Substitutions in a minibinder against DiaA

The binder covers a mostly helical surface, with flanking loops, on the DnaA initiator-associating protein DiaA from unclassified Porticoccaceae. It is an 82-residue minibinder that meets this surface through its first and third helices. All complex structures and effects on binding described here come from computation rather than measurement.

Target sequence: MATGETCADSIANGAEKIASALLAGNRVFTCGEHSSSLVAQLLTDYLSQGYEIDRPGFPSLNLNQIAQQSAAAERYNQVLKTQAVSGDILVLLSSGDNSSLLLGALNTALDRGMSIILVSTESDTSLINLVSYNDVHINIGSAPAPLITQSQIQIVQCLCALIDSHIFGGE

Starting binder sequence: NNKRLLQRFAKTMKESLELLASSYGAEDNPEYKKFEKFAQDLKNKDFDKDDFKEKIKELIKLGMDFIFSIFKAAEEKEEKRR

This is the structural model for those sequences.
Amino acid sequence: MATGETCADSIANGAEKIASALLAGNRVFTCGEHSSSLVAQLLTDYLSQGYEIDRPGFPSLNLNQIAQQSAAAERYNQVLKTQAVSGDILVLLSSGDNSSLLLGALNTALDRGMSIILVSTESDTSLINLVSYNDVHINIGSAPAPLITQSQIQIVQCLCALIDSHIFGGE
Amino acid sequence: NNKRLLQRFAKTMKESLELLASSYGAEDNPEYKKFEKFAQDLKNKDFDKDDFKEKIKELIKLGMDFIFSIFKAAEEKEEKRR
Repeated sequence: MATGETCADSIANGAEKIASALLAGNRVFTCGEHSSSLVAQLLTDYLSQGYEIDRPGFPSLNLNQIAQQSAAAERYNQVLKTQAVSGDILVLLSSGDNSSLLLGALNTALDRGMSIILVSTESDTSLINLVSYNDVHINIGSAPAPLITQSQIQIVQCLCALIDSHIFGGE
Repeated sequence: NNKRLLQRFAKTMKESLELLASSYGAEDNPEYKKFEKFAQDLKNKDFDKDDFKEKIKELIKLGMDFIFSIFKAAEEKEEKRR
């Protein structure tokens, strides 16, 4: 059940997992479908270029941009197979349609030893079923399509602020 | 430093959700008012360093509570139109 409390907890856990991976020298891959692909791109931009503070860029790659010239069903999988290493993070932003392209990327990420941060609706049952308790599931519940994008942008900004705080905050 | 970063984020989140509230005519929404008051207090007050992560989690909780309340209102409106 999606609540403000469960969402705040999962966002905090996601930010901690990303920050730990970045400090370990790993990188963040982002991917979404439809409008959520743009939000995934925004997360990569914030990590690599900065969110609110002037700080060195964090390594992040957006699968949607890298594979934009391909129509192949395996296009995200191929990027992960060639670029990702164990300990890297995959952030998946679902538009709530239980996308088979995202499911393929998720399976490949798990095979490569990546950690998953899934931002989903409740209807993304195939994606949700693959996320373990060691991964992070940020559940936005049941949302009308336009509001999915709005909430995802807010979640991305929360993640970025907390990541910057973990790495540069002095705690 | 951590306090400055998190207070800056509280200001940004407050401004973002003010726009959301205005867009949906939700300035009087109880969940919004809880969020807005907490965000204002966090921006302006001097807090113990050890409290900051807990305060930011509460800020996010209240903000998401408000966002989810808008989801619920939007779904109820859509049901009535059917």

In the starting complex, Phe9 and Met13 of binder helix 1 lie against the target helix bearing Gln154, Cys158 and Ala161, while binder Arg8 and Thr12 hydrogen-bond to target Glu52. Binder helix 3 lays Ile60, Met64, Phe68 and Phe71 along a largely nonpolar stretch running from target Leu162, past Ala8 and Cys7, to Ala143 and Leu147. Each variant is made from, and compared with, the best design so far, which is initially the starting design.

(1) The M13Q variant is predicted to associate with the target about as readily as the starting design. In binder helix 1, Met13 rests against target Gln154 and Cys158, whereas glutamine hydrogen-bonds to Gln154 and Gln157. The polar bonds may simply offset the lost nonpolar contact, at a site offering both kinds of partner. Met13 is kept.

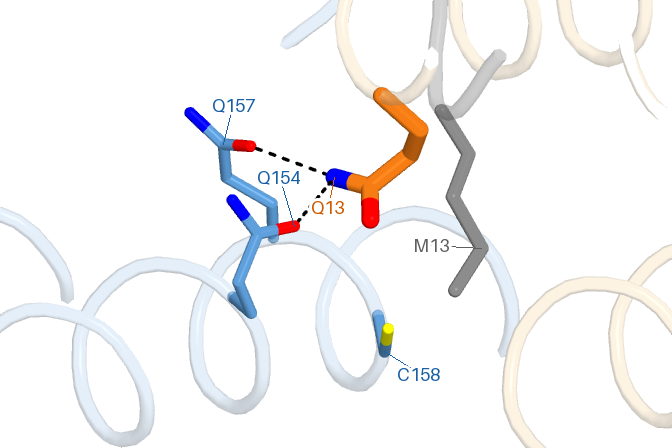
The M13Q site with target Gln154, Gln157 and Cys158; in all close-ups the old side chain is gray, the new one orange and the target's residues blue. The close-ups each come from a single predicted structure, whose polar contacts are dashed; the text counts only contacts that most of the models share.

(2) Where F71L is made, predicted affinity is essentially preserved. Leucine at this position in binder helix 3 touches target Ala143 and Leu147, just as phenylalanine does, which suggests that this nonpolar patch does not require an aromatic ring. The substitution is not carried forward.

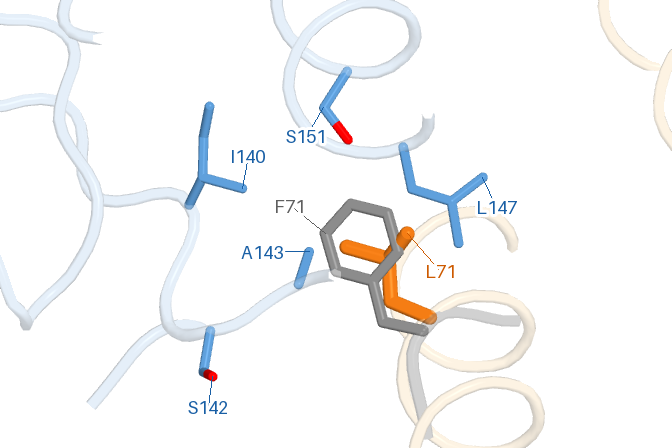
The F71L site with target Ile140, Ser142, Ala143, Leu147 and Ser151.

(3) K61E/F68P is a roughly neutral pair of substitutions for predicted binding. In binder helix 3, residue 61 moves from target Gly4 and Glu5 to Thr6. Phe68 lies against target Ala2, Thr3, Cys7 and Ile140, while proline only grazes Ile140 and its neighbours. Elsewhere, binder Met64 gains target Ser151 and Gln154, and binder Asp65 loses its hydrogen bond to the target's Gly4 backbone. Proline tends to distort helices, so a rearrangement may compensate for the missing ring, but the contacts do not fully explain the tolerance. Neither substitution is kept.

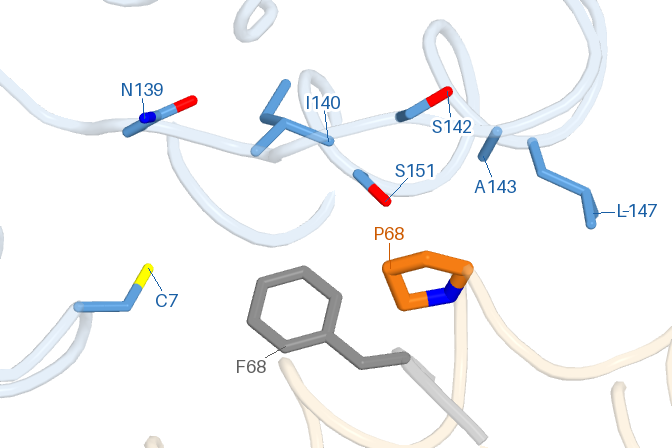
The F68P site with target Cys7, Asn139, Ile140, Ser142, Ala143, Leu147 and Ser151.

(4) The K61V/M64F variant is modelled as engaging the target about as strongly as the starting design. Binder Val61 keeps lysine's contacts with target Gly4 and Glu5 and adds Ala8. A helical turn away, Phe64 keeps methionine's contacts with target Cys7 and Ile155 and adds Ile11 and Gln154. Binder Ile60 meanwhile loses target Ile11, so the larger ring may partly be taking over a neighbour's role. The starting design stands.

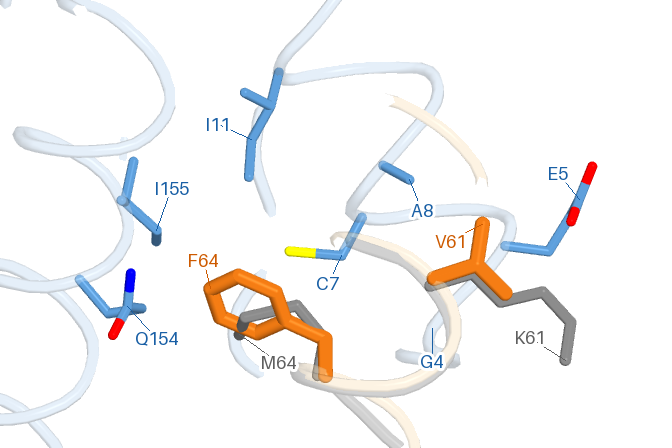
The K61V/M64F sites with target Gly4, Glu5, Cys7, Ala8, Ile11, Gln154 and Ile155.

(5) The F68S substitution hurts predicted binding severely. Small, polar serine makes no lasting contact with the target, giving up the ring's hold on Ala2, Thr3, Cys7 and Ile140. Binder Met13 also loses target Cys158, and binder Ile60 loses target Ile11. Uncompensated loss of nonpolar contact is a likely cause, although variant 3, with proline here and a second substitution, shows that the ring is not indispensable in every setting. Phe68 stays.

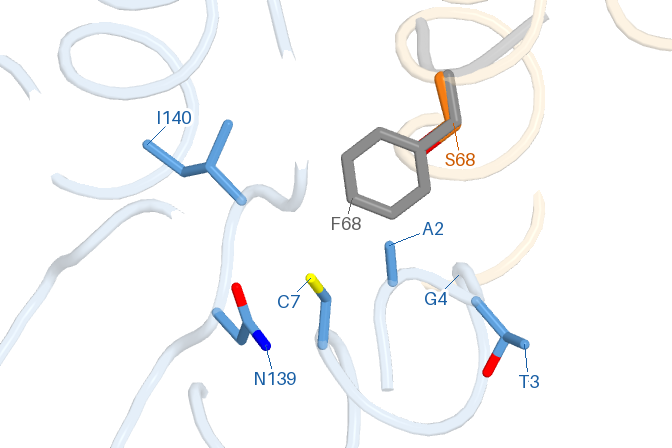
The F68S site with target Ala2, Thr3, Gly4, Cys7, Asn139 and Ile140.

(6) Following L20I/F71V, the complex shows impaired binding in the prediction. In binder helix 1, isoleucine firms up the marginal contact of Leu20 with target Gln150. In helix 3, valine keeps target Ala143 but no longer reaches Leu147, and binder Met13 also loses target Gln154. Since leucine at 71 retains Leu147 and is tolerated, valine may be too short, though a cost from L20I cannot be excluded. Both are dropped.

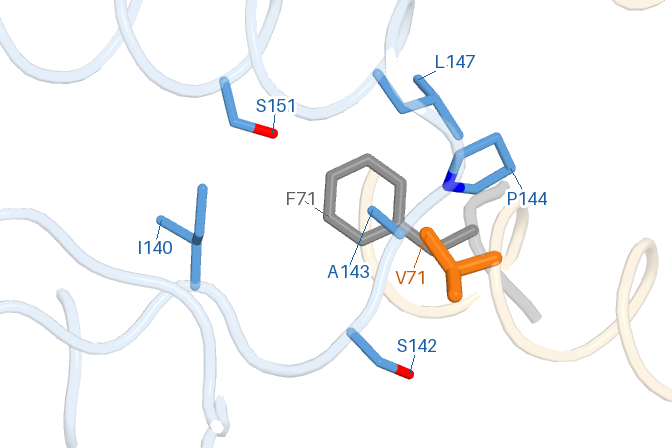
The F71V site with target Ile140, Ser142, Ala143, Pro144, Leu147 and Ser151.

(7) The I60Y/F71M variant is expected to associate far less readily than the starting design. Binder Ile60 sits among target Ala8, Ile11, Cys158 and Leu162; tyrosine loses Leu162 and extends toward Gln154 and Ile155. Binder Met71 retains target Ala143 and Leu147. A bulky, hydroxyl-bearing ring may fit poorly between the target helices, making Tyr60 the likelier cause, but neither substitution is tested alone. A new salt bridge from binder Arg8 to target Glu52 does not rescue the variant, which is discarded.

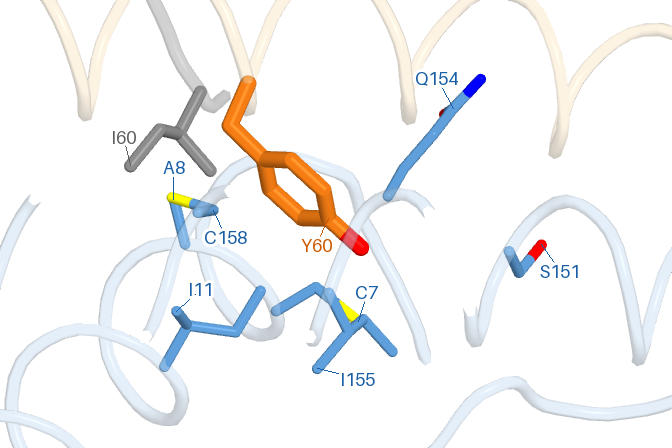
The I60Y site with target Cys7, Ala8, Ile11, Ser151, Gln154, Ile155 and Cys158.

(8) With K61F in binder helix 3, computed affinity falls. Phenylalanine touches the same target residues as lysine, Gly4 and Glu5, so the contacts do not explain the decline. Loss of positive charge is an incomplete answer, since glutamate and valine are tolerated here in paired substitutions. A large, rigid ring may simply suit this partly polar spot poorly. Lys61 is retained.

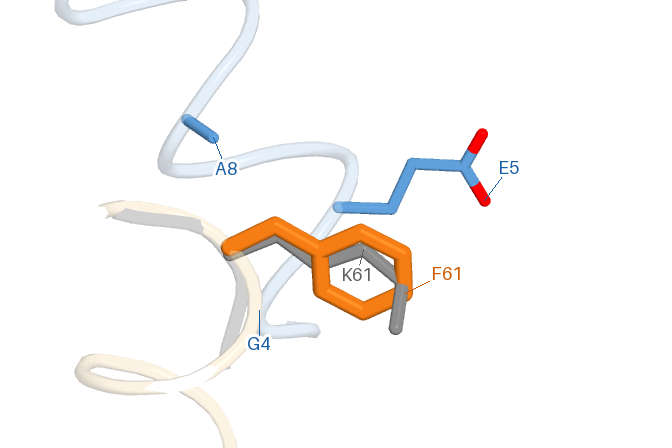
The K61F site with target Gly4, Glu5 and Ala8.

(9) N2G is an upgrade to predicted binding. At the start of binder helix 1, Asn2 hydrogen-bonds to target Ser165 and Glu171 and, backbone to backbone, to Gly169. Glycine gives up these bonds and only brushes Phe168 and Gly169. New contacts appear elsewhere: binder Leu5 meets target Asp164, binder Phe71 meets target Ile140, and binder Lys53 hydrogen-bonds to target His166. Removing the side chain may let the binder settle more favorably beside the target's C-terminal tail. This variant becomes the best design so far.

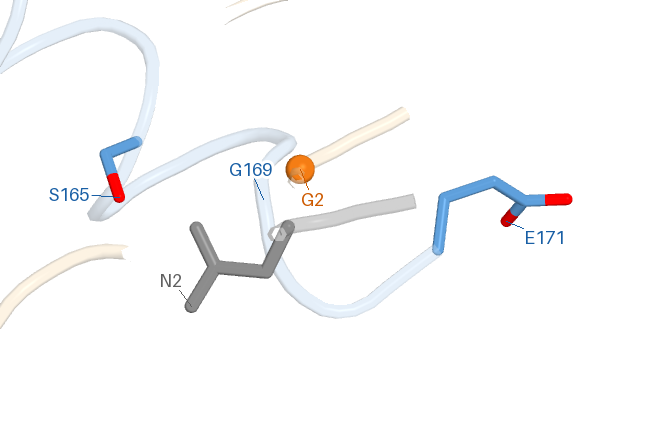
The N2G site with target Ser165, Gly169 and Glu171.

(10) The K53L variant, built on N2G, is predicted to engage the target about as strongly as the best design so far. In binder helix 3, the lysine's hydrogen bond to target His166 gives way to a nonpolar contact with the same residue. Histidine can accept either kind of partner, which may explain the even exchange. The substitution is not adopted.

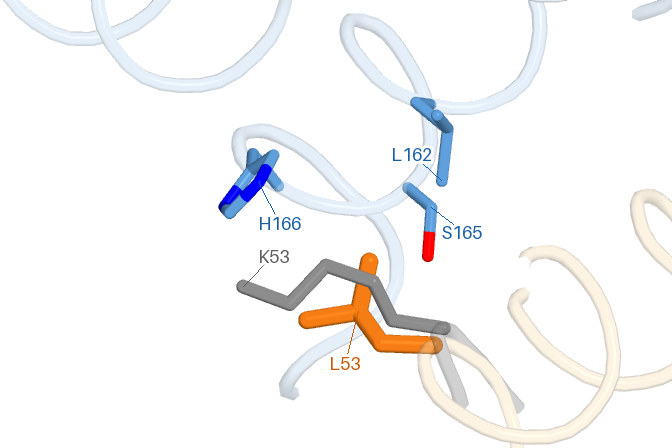
The K53L site with target Leu162, Ser165 and His166.

(11) The K53T/F71I combination helps predicted binding. The shorter binder Thr53 hydrogen-bonds to target Ser165 instead of His166. Binder Ile71 holds target Ala143 and Leu147 but gives up Ile140. Between them on helix 3, binder Lys61 gains target Ala8, Met64 gains Gly4 and Ala8, and Lys57 loses Ala8 and its salt bridge to Asp9. The pattern suggests that the helix reseats against the target's N-terminal helix, though the benefit cannot be assigned to either substitution alone. Both join N2G in the best design so far.

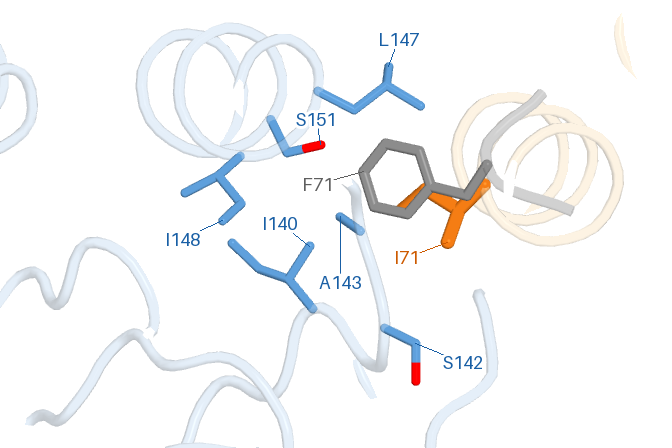
The F71I site with target Ile140, Ser142, Ala143, Leu147, Ile148 and Ser151.

(12) After R4I/E75K, modelled binding is essentially unchanged. In binder helix 1, Arg4 has no persistent partner on the target, and isoleucine only skims target Ile53. In helix 3, Lys75 leans on target Ser142 as glutamate does. Both positions appear too peripheral for their charge to matter much, and neither substitution is kept.

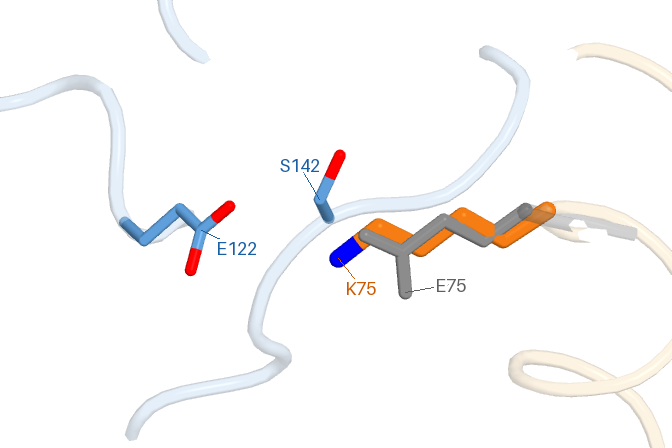
The E75K site with target Glu122 and Ser142.

(13) The G63I variant is computed to associate about as readily as the best design so far. Isoleucine in binder helix 3 reaches target Cys158, where glycine makes no stable contact. However, binder Met13 shifts from Cys158 to target Gln157, and binder Asp65 loses its hydrogen bond to the target's Glu5 backbone. The added bulk seems to redistribute contacts without a net benefit. Gly63 stays.

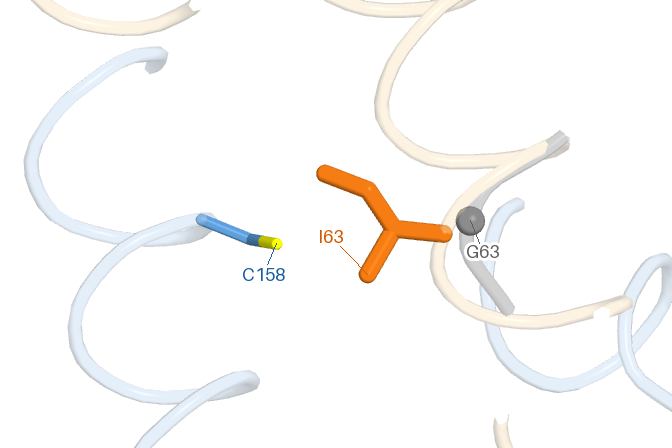
The G63I site with target Cys158.

(14) When N1S/K49P is introduced, expected affinity holds about level. Serine at the binder's N-terminus lacks the asparagine's hydrogen bond to target Glu171, and binder loop residue 49 stays clear of the target as either lysine or proline. A bond between chain ends, which are often mobile and solvated, is probably worth little. The pair is not carried forward.

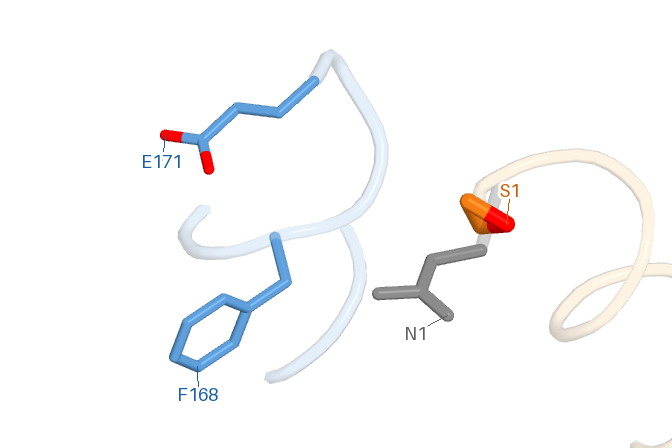
The N1S site with target Phe168 and Glu171.

(15) K49P/E75K amounts to a neutral change for predicted binding. Binder Pro49 remains off the interface, while binder Lys75 keeps target Ser142 and here forms a salt bridge with target Glu122. That bridge is not seen in variant 12, which also carries E75K, so it may be transient and too exposed to water to add much. Neither substitution is adopted.

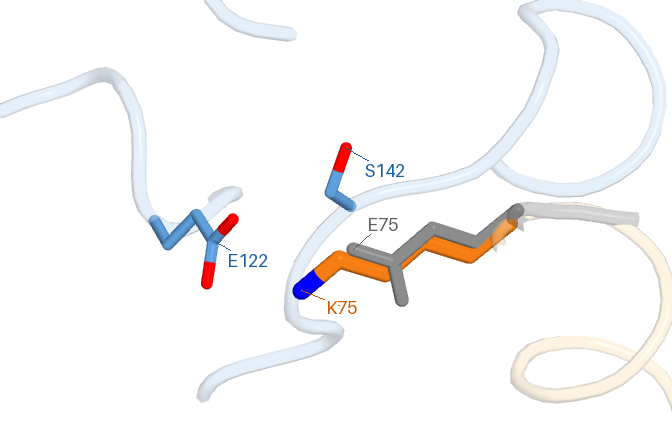
The E75K site with target Glu122 and Ser142.

(16) In the prediction, the S16A variant engages the target about as strongly as the best design so far. Ser16 in binder helix 1 lightly touches target Gln154 and Gln157, and alanine only Gln154. Binder Leu17 takes over from Met13 in contacting that glutamine. The hydroxyl appears to contribute little, and the design is left as it is.

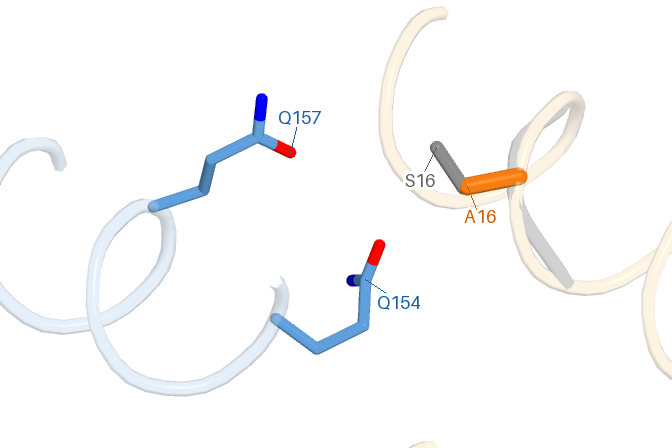
The S16A site with target Gln154 and Gln157.

(17) K49P alone is about neutral for computed binding. Neither lysine nor proline in this binder loop contacts the target, and any stiffening by proline brings no evident benefit, consistent with variants 14 and 15. Lys49 is kept.

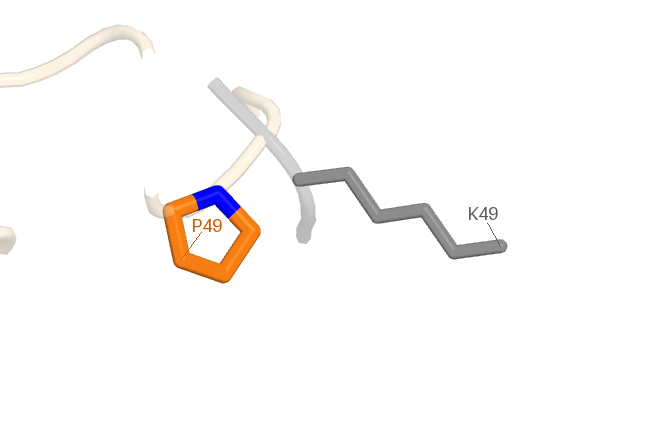
The K49P site, with no target residue close enough to be drawn.

(18) Following I60T/S69A, the complex shows much the same predicted binding. In binder helix 3, threonine keeps the isoleucine's contacts with target Ala8 and Cys158 and trades Leu162 for Ile11, while residue 69 stays off the interface. Threonine is compact and β-branched like isoleucine, so shape may matter more at 60 than strict hydrophobicity, in keeping with the poor result of the variant carrying tyrosine. Neither substitution is retained.

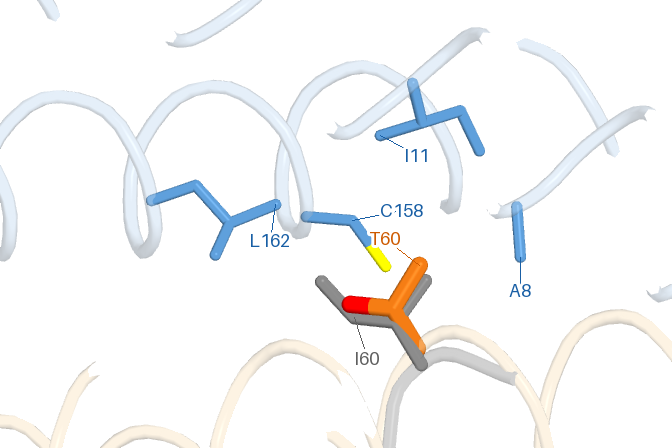
The I60T site with target Ala8, Ile11, Cys158 and Leu162.

The best design overall is variant 11, which carries N2G/K53T/F71I. It is predicted to bind better than the starting design, and its interface is modelled with confidence.

Final binder sequence: NGKRLLQRFAKTMKESLELLASSYGAEDNPEYKKFEKFAQDLKNKDFDKDDFTEKIKELIKLGMDFIFSIIKAAEEKEEKRR

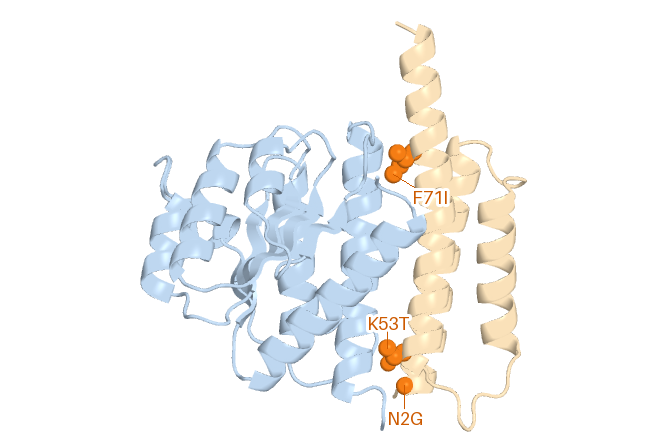
The whole final complex, with the target pale blue, the binder pale orange and the side chains that differ from the start shown as orange spheres.

For this target, the predictions favor a largely nonpolar face on binder helix 3. It has a compact, branched residue at 60 against target Ala8 and Cys158, a sizeable hydrophobic residue at 64 near Ile11, and phenylalanine at 68 against Cys7 and Ile140. Position 71 suits a hydrophobic side chain long enough to reach both target Ala143 and Leu147; the best design pairs isoleucine there with Thr53, which hydrogen-bonds to target Ser165. On binder helix 1, glycine is favored over asparagine at 2, and position 13 accepts methionine or glutamine beside target Gln154. Binder Leu5, Arg8, Phe9 and Thr12, never varied, complete the interface around target Glu52 and Ala161.

The predictions argue against serine at binder position 68 and phenylalanine at 61 and, less certainly because they come in pairs, against tyrosine at 60 and valine at 71. Extra bulk at 63 and the peripheral substitutions at 1, 4, 49, 69 and 75 bring no predicted gain.